# Nanobody substitutions at an acylphosphatase interface

The target is an acylphosphatase from Bacteroidota.

Target sequence: MIRYKVVITGKVQGVFFRKYALEKGRELQLTGWVCNQPDGSVLSMAQGTPEAVEAFIEWCRTGSPSAAVAAVYTEELPASSLPAFHIRN

Starting nanobody, numbered sequentially like the target: QVQLVESGGGLVQAEGSLRLSCLVSGDTVSLFRIGWYRQAPGKQREFVARIFGRNYIKYADSVRGRFTISKDNSKKTLYLQMGSLQPEDTAVYYCRLNYARDYWGQGTQVTVSS

The two are predicted to dock like this:
Amino acid sequence: MIRYKVVITGKVQGVFFRKYALEKGRELQLTGWVCNQPDGSVLSMAQGTPEAVEAFIEWCRTGSPSAAVAAVYTEELPASSLPAFHIRN
Amino acid sequence: QVQLVESGGGLVQAEGSLRLSCLVSGDTVSLFRIGWYRQAPGKQREFVARIFGRNYIKYADSVRGRFTISKDNSKKTLYLQMGSLQPEDTAVYYCRLNYARDYWGQGTQVTVSS
């Protein structure tokens, strides 16, 4: 199991990004969460198998149908207990 | 911005070895997902090997057991140790970094003669 902090920039709020990220995270059986940040970015804490986390980060480069993703920043963190993937407000 | 510079290519006899290097330069850059691709004459560019995150490595089936990918984070350098080289390995080898954005190097030619 690995854990990544993922910051997604661009036109990523108000475009259902978190809803689609939730669906993707559940499909990949991730634990963690996704939320909007005050600076307009989306932040996710994603944990799972290396293959699942890699797939999630790749999806984030495209995002929801209405999103225009500019960049996806990543940072590996120590794995720990996280609940099933959910939207965090 | 970010630049990738490959080196170490050349002419080598079949069954020989080469070591490729890719130097990553630029502002603060994570080697999050970095790897090697190659393109033979008249063919599409194909995956060779990559490192994802800390040490999650994948190889193309055609090179597994013969090639070894590694990196040195302190030198921001990616390596490909190529052994048991065959004429079919002849190609331009490209370094690819996938972090905030997707970056490619200019390529280095590897030619394997029989």

All structures and binding effects described here are computed predictions, not measurements.

## The binder's loops and the target's helix

The first mutant has threonine in place of Arg50, a binder CDR2 residue that forms a salt bridge with Glu54 on a target helix. There is reason to expect that this makes binding weaker than in the starting design, which remains the current lead. The mutant cannot be placed reliably on the target, perhaps because it lacks arginine's long reach and charged guanidinium tip.

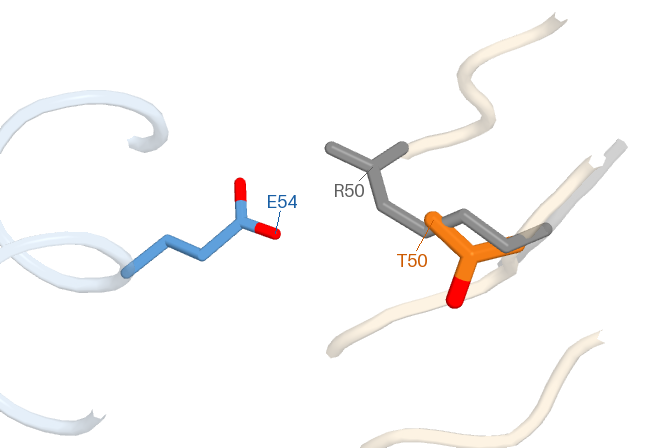
Threonine in place of Arg50, with the old side chain in gray, the new one in orange and target Glu54 in blue. Dashes in these pictures mark polar contacts in a single prediction; only those that persist from model to model count as bonds in the text.

The next mutant has leucine in place of Arg33 in CDR1, and proline in place of Ala100 and arginine in place of Asp102 in CDR3. Arg33 forms salt bridges with target Glu54 and Glu58, Ala100 rests against target Tyr73, and Asp102 has no stable partner. With all three present, the binder's predicted hold stays about the same, and none is kept. Leu33 only grazes target Glu54, while Pro100 adds a backbone hydrogen bond to target Val72. Arg102 pairs with target Glu58 but lies against the like-charged Arg61, so gains and losses may cancel.

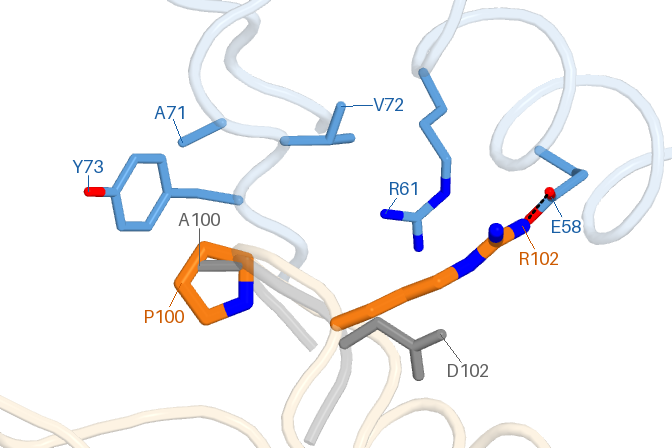
Proline in place of Ala100 and arginine in place of Asp102, with target Glu58, Arg61 and Ala71 to Tyr73.

Proline in place of Arg54 alters a CDR2 residue that only brushes target Tyr4 and Glu76. The modelled binder is likely looser than the current lead, and the substitution is dropped. No dependable complex emerges. Such light contacts hardly explain the loss; proline's restricted backbone may distort the loop.

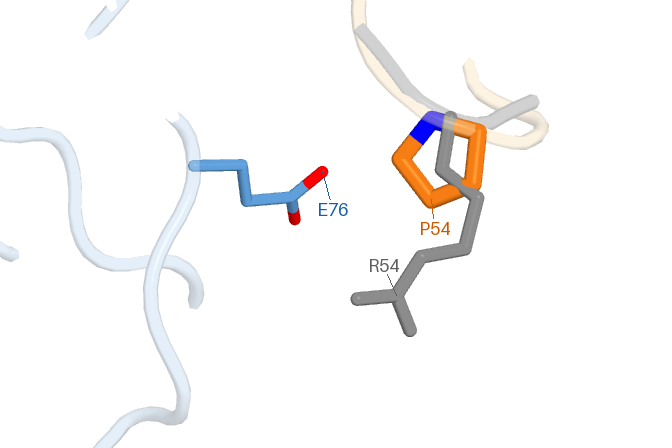
Proline in place of Arg54, with target Glu76.

## CDR1 and CDR2 against the target's strands

Threonine in place of Phe32 removes a CDR1 ring that lies against target Tyr4, Ile57 and Thr74. This seems to help predicted binding, and the mutant becomes the current lead. Thr32 still touches target Tyr4 and adds a hydrogen bond to target Thr74, although binder Phe52 loses contact with target Pro50. A small hydroxyl-bearing side chain plausibly suits a patch that has hydroxyl groups of its own.

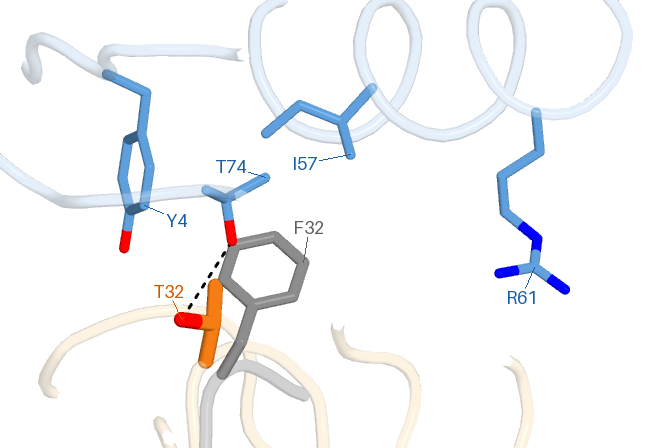
Threonine in place of Phe32, with target Tyr4, Ile57, Arg61 and Thr74.

Leucine in place of Arg33 is next paired with leucine in place of Phe52. Arg33 bridges to target Glu54 and Glu58, and Phe52 covers target Ile2, Tyr4, Val53, Glu54 and Ile57. There is reason to expect that the pair makes binding stronger, and both are carried forward. Leu33 leans on target Glu54, and Leu52 on target Ile2, Tyr4, Pro50 and Glu54. New hydrogen bonds join the binder's Gly53 backbone to target Tyr4, and binder Asn98 to target Glu58. Smaller side chains may let the loops settle better, though neither leucine can be credited alone.

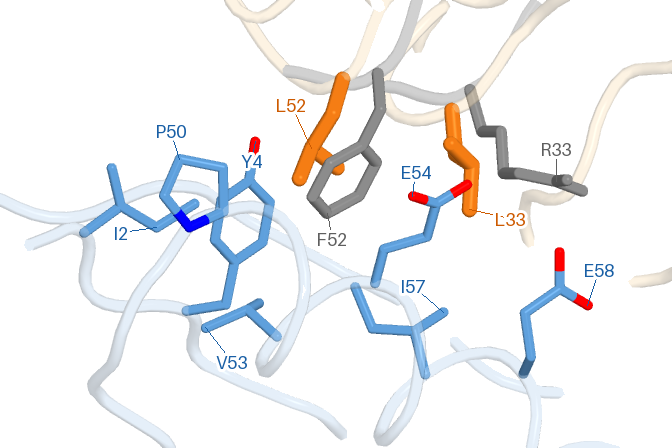
Leucine in place of both Phe52 and Arg33, with target Ile2, Tyr4, Pro50, Val53, Glu54, Ile57 and Glu58.

## CDR3 and its neighbors around target Arg61

Arginine in place of Asp102, which now sits against target Arg61, is tried alone. With it, the binder's hold is predicted to loosen sharply, so the current lead stands. Arg102 forms a salt bridge with target Glu58 but brings positive charge beside target Arg61, and binder Tyr99 loses contact with target Thr74. In this setting, repulsion and the lost packing may outweigh the new bridge.

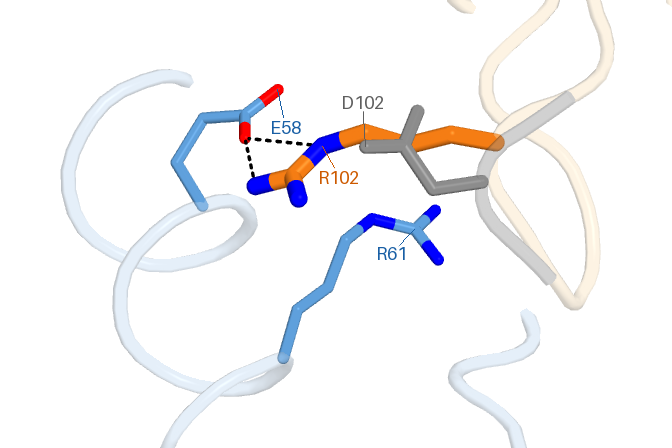
Arginine in place of Asp102, with target Glu58 and Arg61.

Another mutant has leucine in place of Thr32 and proline in place of Ala100. Thr32 rests on target Tyr4, while Ala100 touches target Tyr73 and makes backbone hydrogen bonds to target Arg61 and Val72. The modelled binder is likely far looser than the current lead, and the pair is discarded. With no trustworthy model of the complex, the loss cannot be traced to either substitution from this mutant alone.

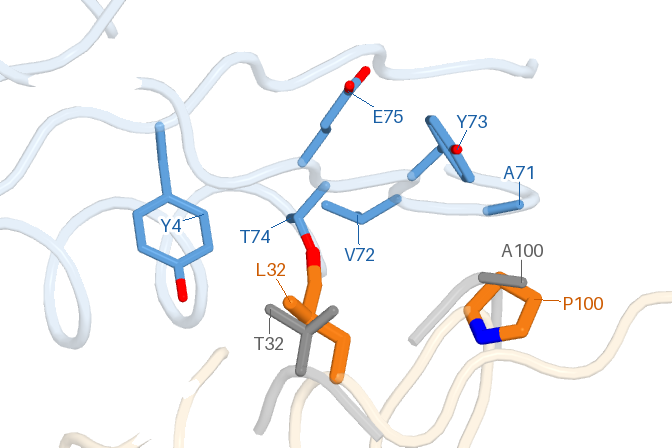
Proline in place of Ala100 and leucine in place of Thr32, with target Tyr4 and Ala71 to Glu75.

Proline in place of Ala100 is then combined with arginine in place of Asp102, the two residues that lie along target Arg61, Val72 and Tyr73. The combination seems to hurt predicted binding and is not kept. Pro100 retains the contacts with target Val72 and Tyr73 but not the bond to Arg61, and Arg102 again meets both target Glu58 and Arg61. Binder Arg96 loses a salt bridge with target Glu58. Since arginine alone fares worse still, proline is probably not the main liability.

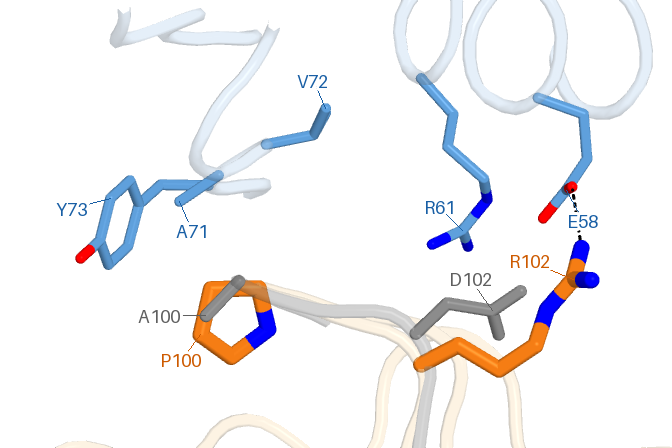
Proline in place of Ala100 and arginine in place of Asp102, with target Glu58, Arg61 and Ala71 to Tyr73.

## Contacts around target Glu54 and Glu58

Lysine in place of Arg50 accompanies arginine in place of Asp102. Arg50 both lies against target Glu54 and pairs with its charge, and Asp102 touches target Arg61. There is reason to expect that the pair makes binding weaker, so the current lead is unchanged. Lys50 preserves the salt bridge without the packing, Arg102 finds no lasting partner, and binder Leu52 leaves target Ile2 and Tyr4. Either substitution could be responsible.

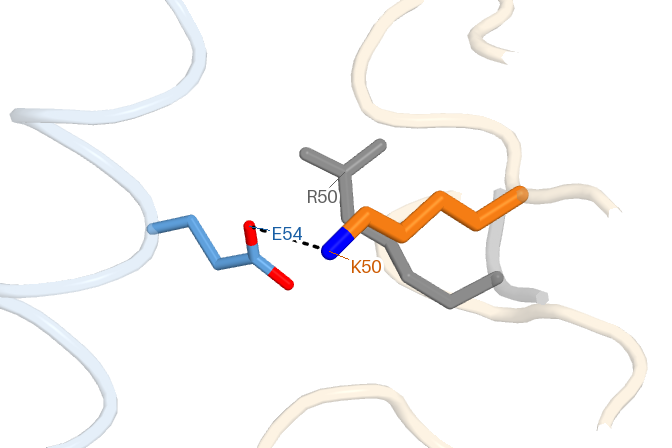
Lysine in place of Arg50, with target Glu54.

The next mutant carries lysine in place of Leu33, which leans on target Glu54, and glutamine in place of Asn98, a CDR3 residue hydrogen-bonded to target Glu58 and Arg61. With both present, the binder's hold is expected to loosen greatly, and neither is kept. Lys33 gains a salt bridge with target Glu54, but Gln98 scarcely reaches its partners, and binder Arg96 loses its bridge to target Glu58. The longer amide may misfit this polar network, or the lysine may disturb it.

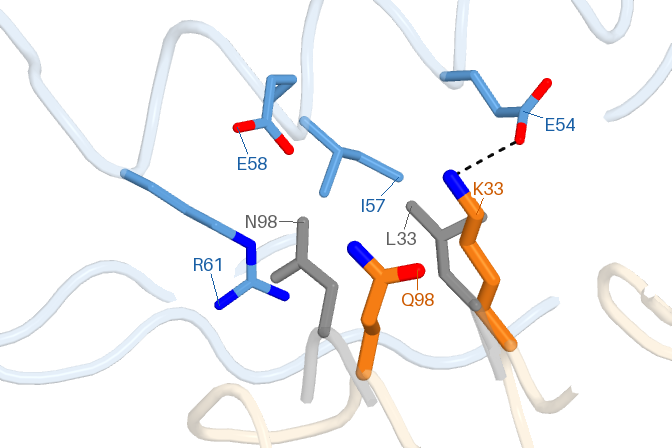
Lysine in place of Leu33 and glutamine in place of Asn98, with target Glu54, Ile57, Glu58 and Arg61.

## The strand edge and flanking loops

Alanine in place of Gly53, proline in place of Ala100 and asparagine in place of Arg101 come together. The Gly53 backbone bonds to target Tyr4, Ala100 engages target Arg61, Val72 and Tyr73, and Arg101 skims target Arg61 and Ala70. The modelled binder is likely tighter than the current lead, and replaces it with all three substitutions. Ala53 touches target Ile2, Pro100 keeps the contacts with target Val72 and Tyr73, and Asn101 stays peripheral. Binder Thr32 now hydrogen-bonds to target Tyr4, and binder Leu33 shifts onto target Tyr4 and Thr74. Added packing, a stiffer loop and less positive charge near target Arg61 could each contribute.

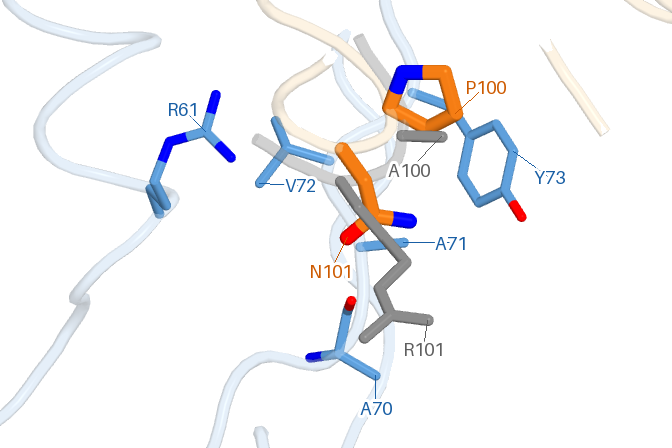
Proline in place of Ala100 and asparagine in place of Arg101, with target Arg61 and Ala70 to Tyr73.

Arginine in place of Asp102 is retested on this background, where the aspartate hardly meets target Arg61. It seems neutral for predicted binding and is not adopted. Arg102 again pairs with target Glu58 beside the like-charged Arg61, but no other contact is lost. Its cost apparently depends on the surrounding residues, possibly including the removal of binder Arg101.

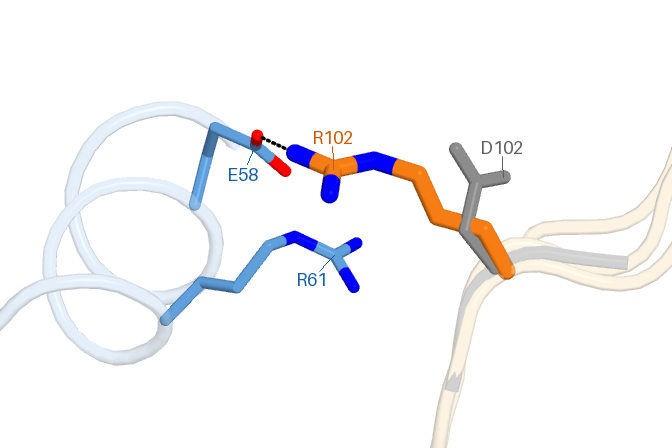
Arginine in place of Asp102, with target Glu58 and Arg61.

Leucine in place of Thr32, the hydrogen-bond partner of target Tyr4, is combined with arginine in place of the lightly engaged Asp102. There is reason to expect that this makes binding much weaker, and the current lead stays. The binder finds no convincing position. Because arginine alone is neutral on this background, leucine is the likelier cause.

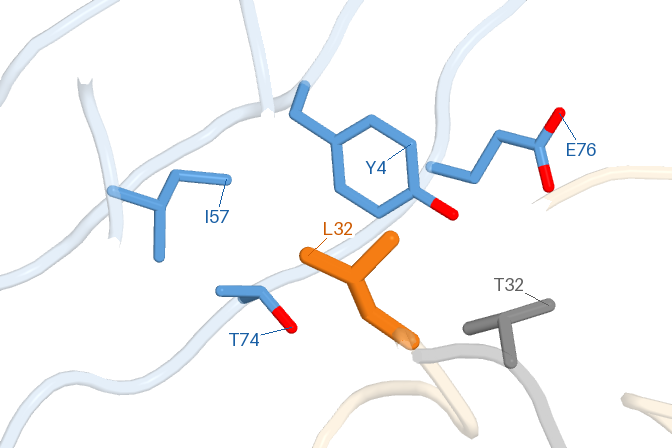
Leucine in place of Thr32, with target Tyr4, Ile57, Thr74 and Glu76.

Glycine in place of Pro100 changes the residue that bonds to the backbone of target Val72 and rests on target Tyr73. With glycine present, the binder's predicted hold is about the same, and proline is retained. Gly100 gives up the packing on target Tyr73 but keeps the bond to Val72 and adds one to Arg61. The backbone pairing may matter more here than the side chain or its rigidity.

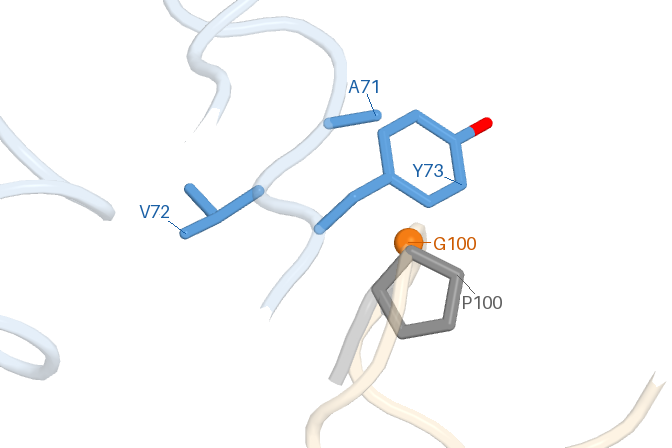
Glycine in place of Pro100, with target Ala71, Val72 and Tyr73.

## Polar anchors on the helix and strands

Lysine in place of Arg50, which packs and pairs with target Glu54, is now tried alone. The modelled binder is likely much looser than the current lead, so arginine stays. Lys50 keeps only the salt bridge, while binder Thr32 and Leu52 lose their hydrogen bonds to target Tyr4. Charge alone appears insufficient; arginine's flat guanidinium group may help position the neighboring loops.

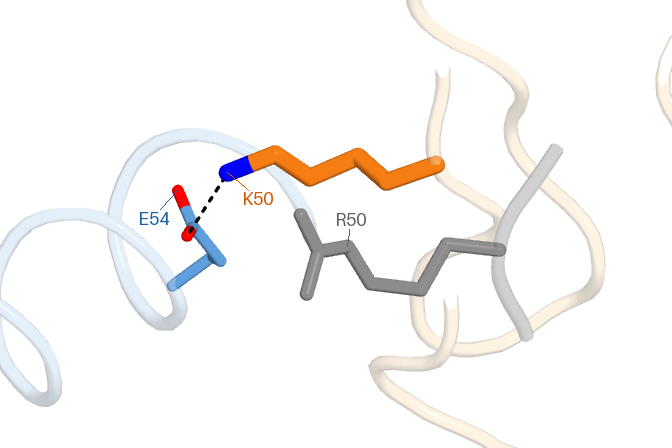
Lysine in place of Arg50, with target Glu54.

A CDR3 mutant has serine in place of Tyr99, arginine in place of Asn101 and lysine in place of Asp102. Tyr99 lies against target Ile57, Arg61, Val72 and Thr74 and hydrogen-bonds to target Glu58, whereas the other two make only glancing contact. The set seems to hurt predicted binding severely and is dropped. Ser99 hydrogen-bonds to target Val72 and Thr74, Arg101 to the backbone of target Ala70, and Lys102 pairs with target Glu58. These polar links probably cannot replace the ring's broad packing, although added positive charge near target Arg61 may share the blame.

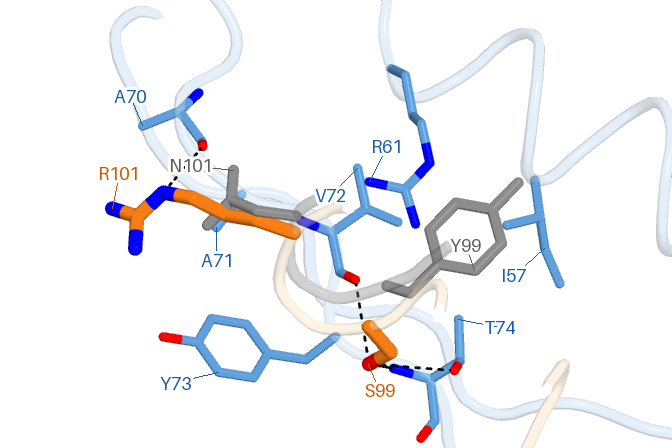
Serine in place of Tyr99 and arginine in place of Asn101, with target Ile57, Arg61 and Ala70 to Thr74.

Leucine in place of Thr32, which hydrogen-bonds to target Tyr4, is also tested by itself. There is reason to expect that it makes binding far weaker, and threonine stays. Once more no reliable complex forms. Losing the hydroxyl may contribute, but the larger phenylalanine is accommodated in the starting design, so leucine's shape or the remodelled surroundings probably matter too.

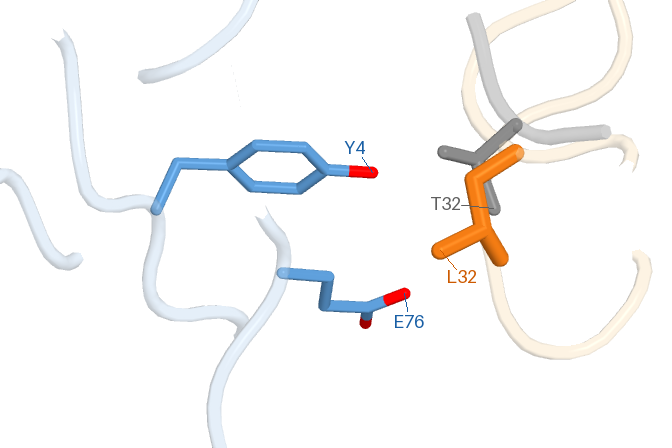
Leucine in place of Thr32, with target Tyr4 and Glu76.

## What the target favors

The best design overall carries Thr32, Leu33, Leu52, Ala53, Pro100 and Asn101. It is predicted to bind far better than the starting nanobody, with moderate confidence in the modelled interface.

Its sequence is: QVQLVESGGGLVQAEGSLRLSCLVSGDTVSLTLIGWYRQAPGKQREFVARILARNYIKYADSVRGRFTISKDNSKKTLYLQMGSLQPEDTAVYYCRLNYPNDYWGQGTQVTVSS

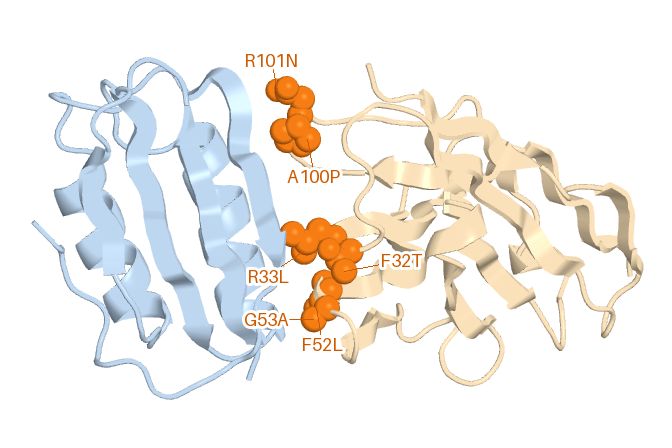
The whole final complex, with the target pale blue, the binder pale orange and side chains that differ from the start as orange spheres.

On the target's helix, the predictions favor arginine at binder position 50, both packed against and paired with target Glu54. Around target Tyr4, Thr74, Ile2 and Pro50, they favor a small hydroxyl-bearing residue at binder position 32, with Leu33, Leu52, Ala53 and the unchanged Tyr56 supplying nonpolar contact. The two leucines and the alanine are supported only in combination.

In CDR3, they favor Tyr99 spanning the target's helix and strand, Asn98 beside target Arg61, and backbone pairing of position 100 with target Val72, which proline and glycine serve about equally.

They disfavor leucine at binder position 32, threonine or lysine at 50, and proline at 54. Positive charge at 102, beside target Arg61, brings no predicted gain and sometimes a large loss, even when it forms a salt bridge with target Glu58.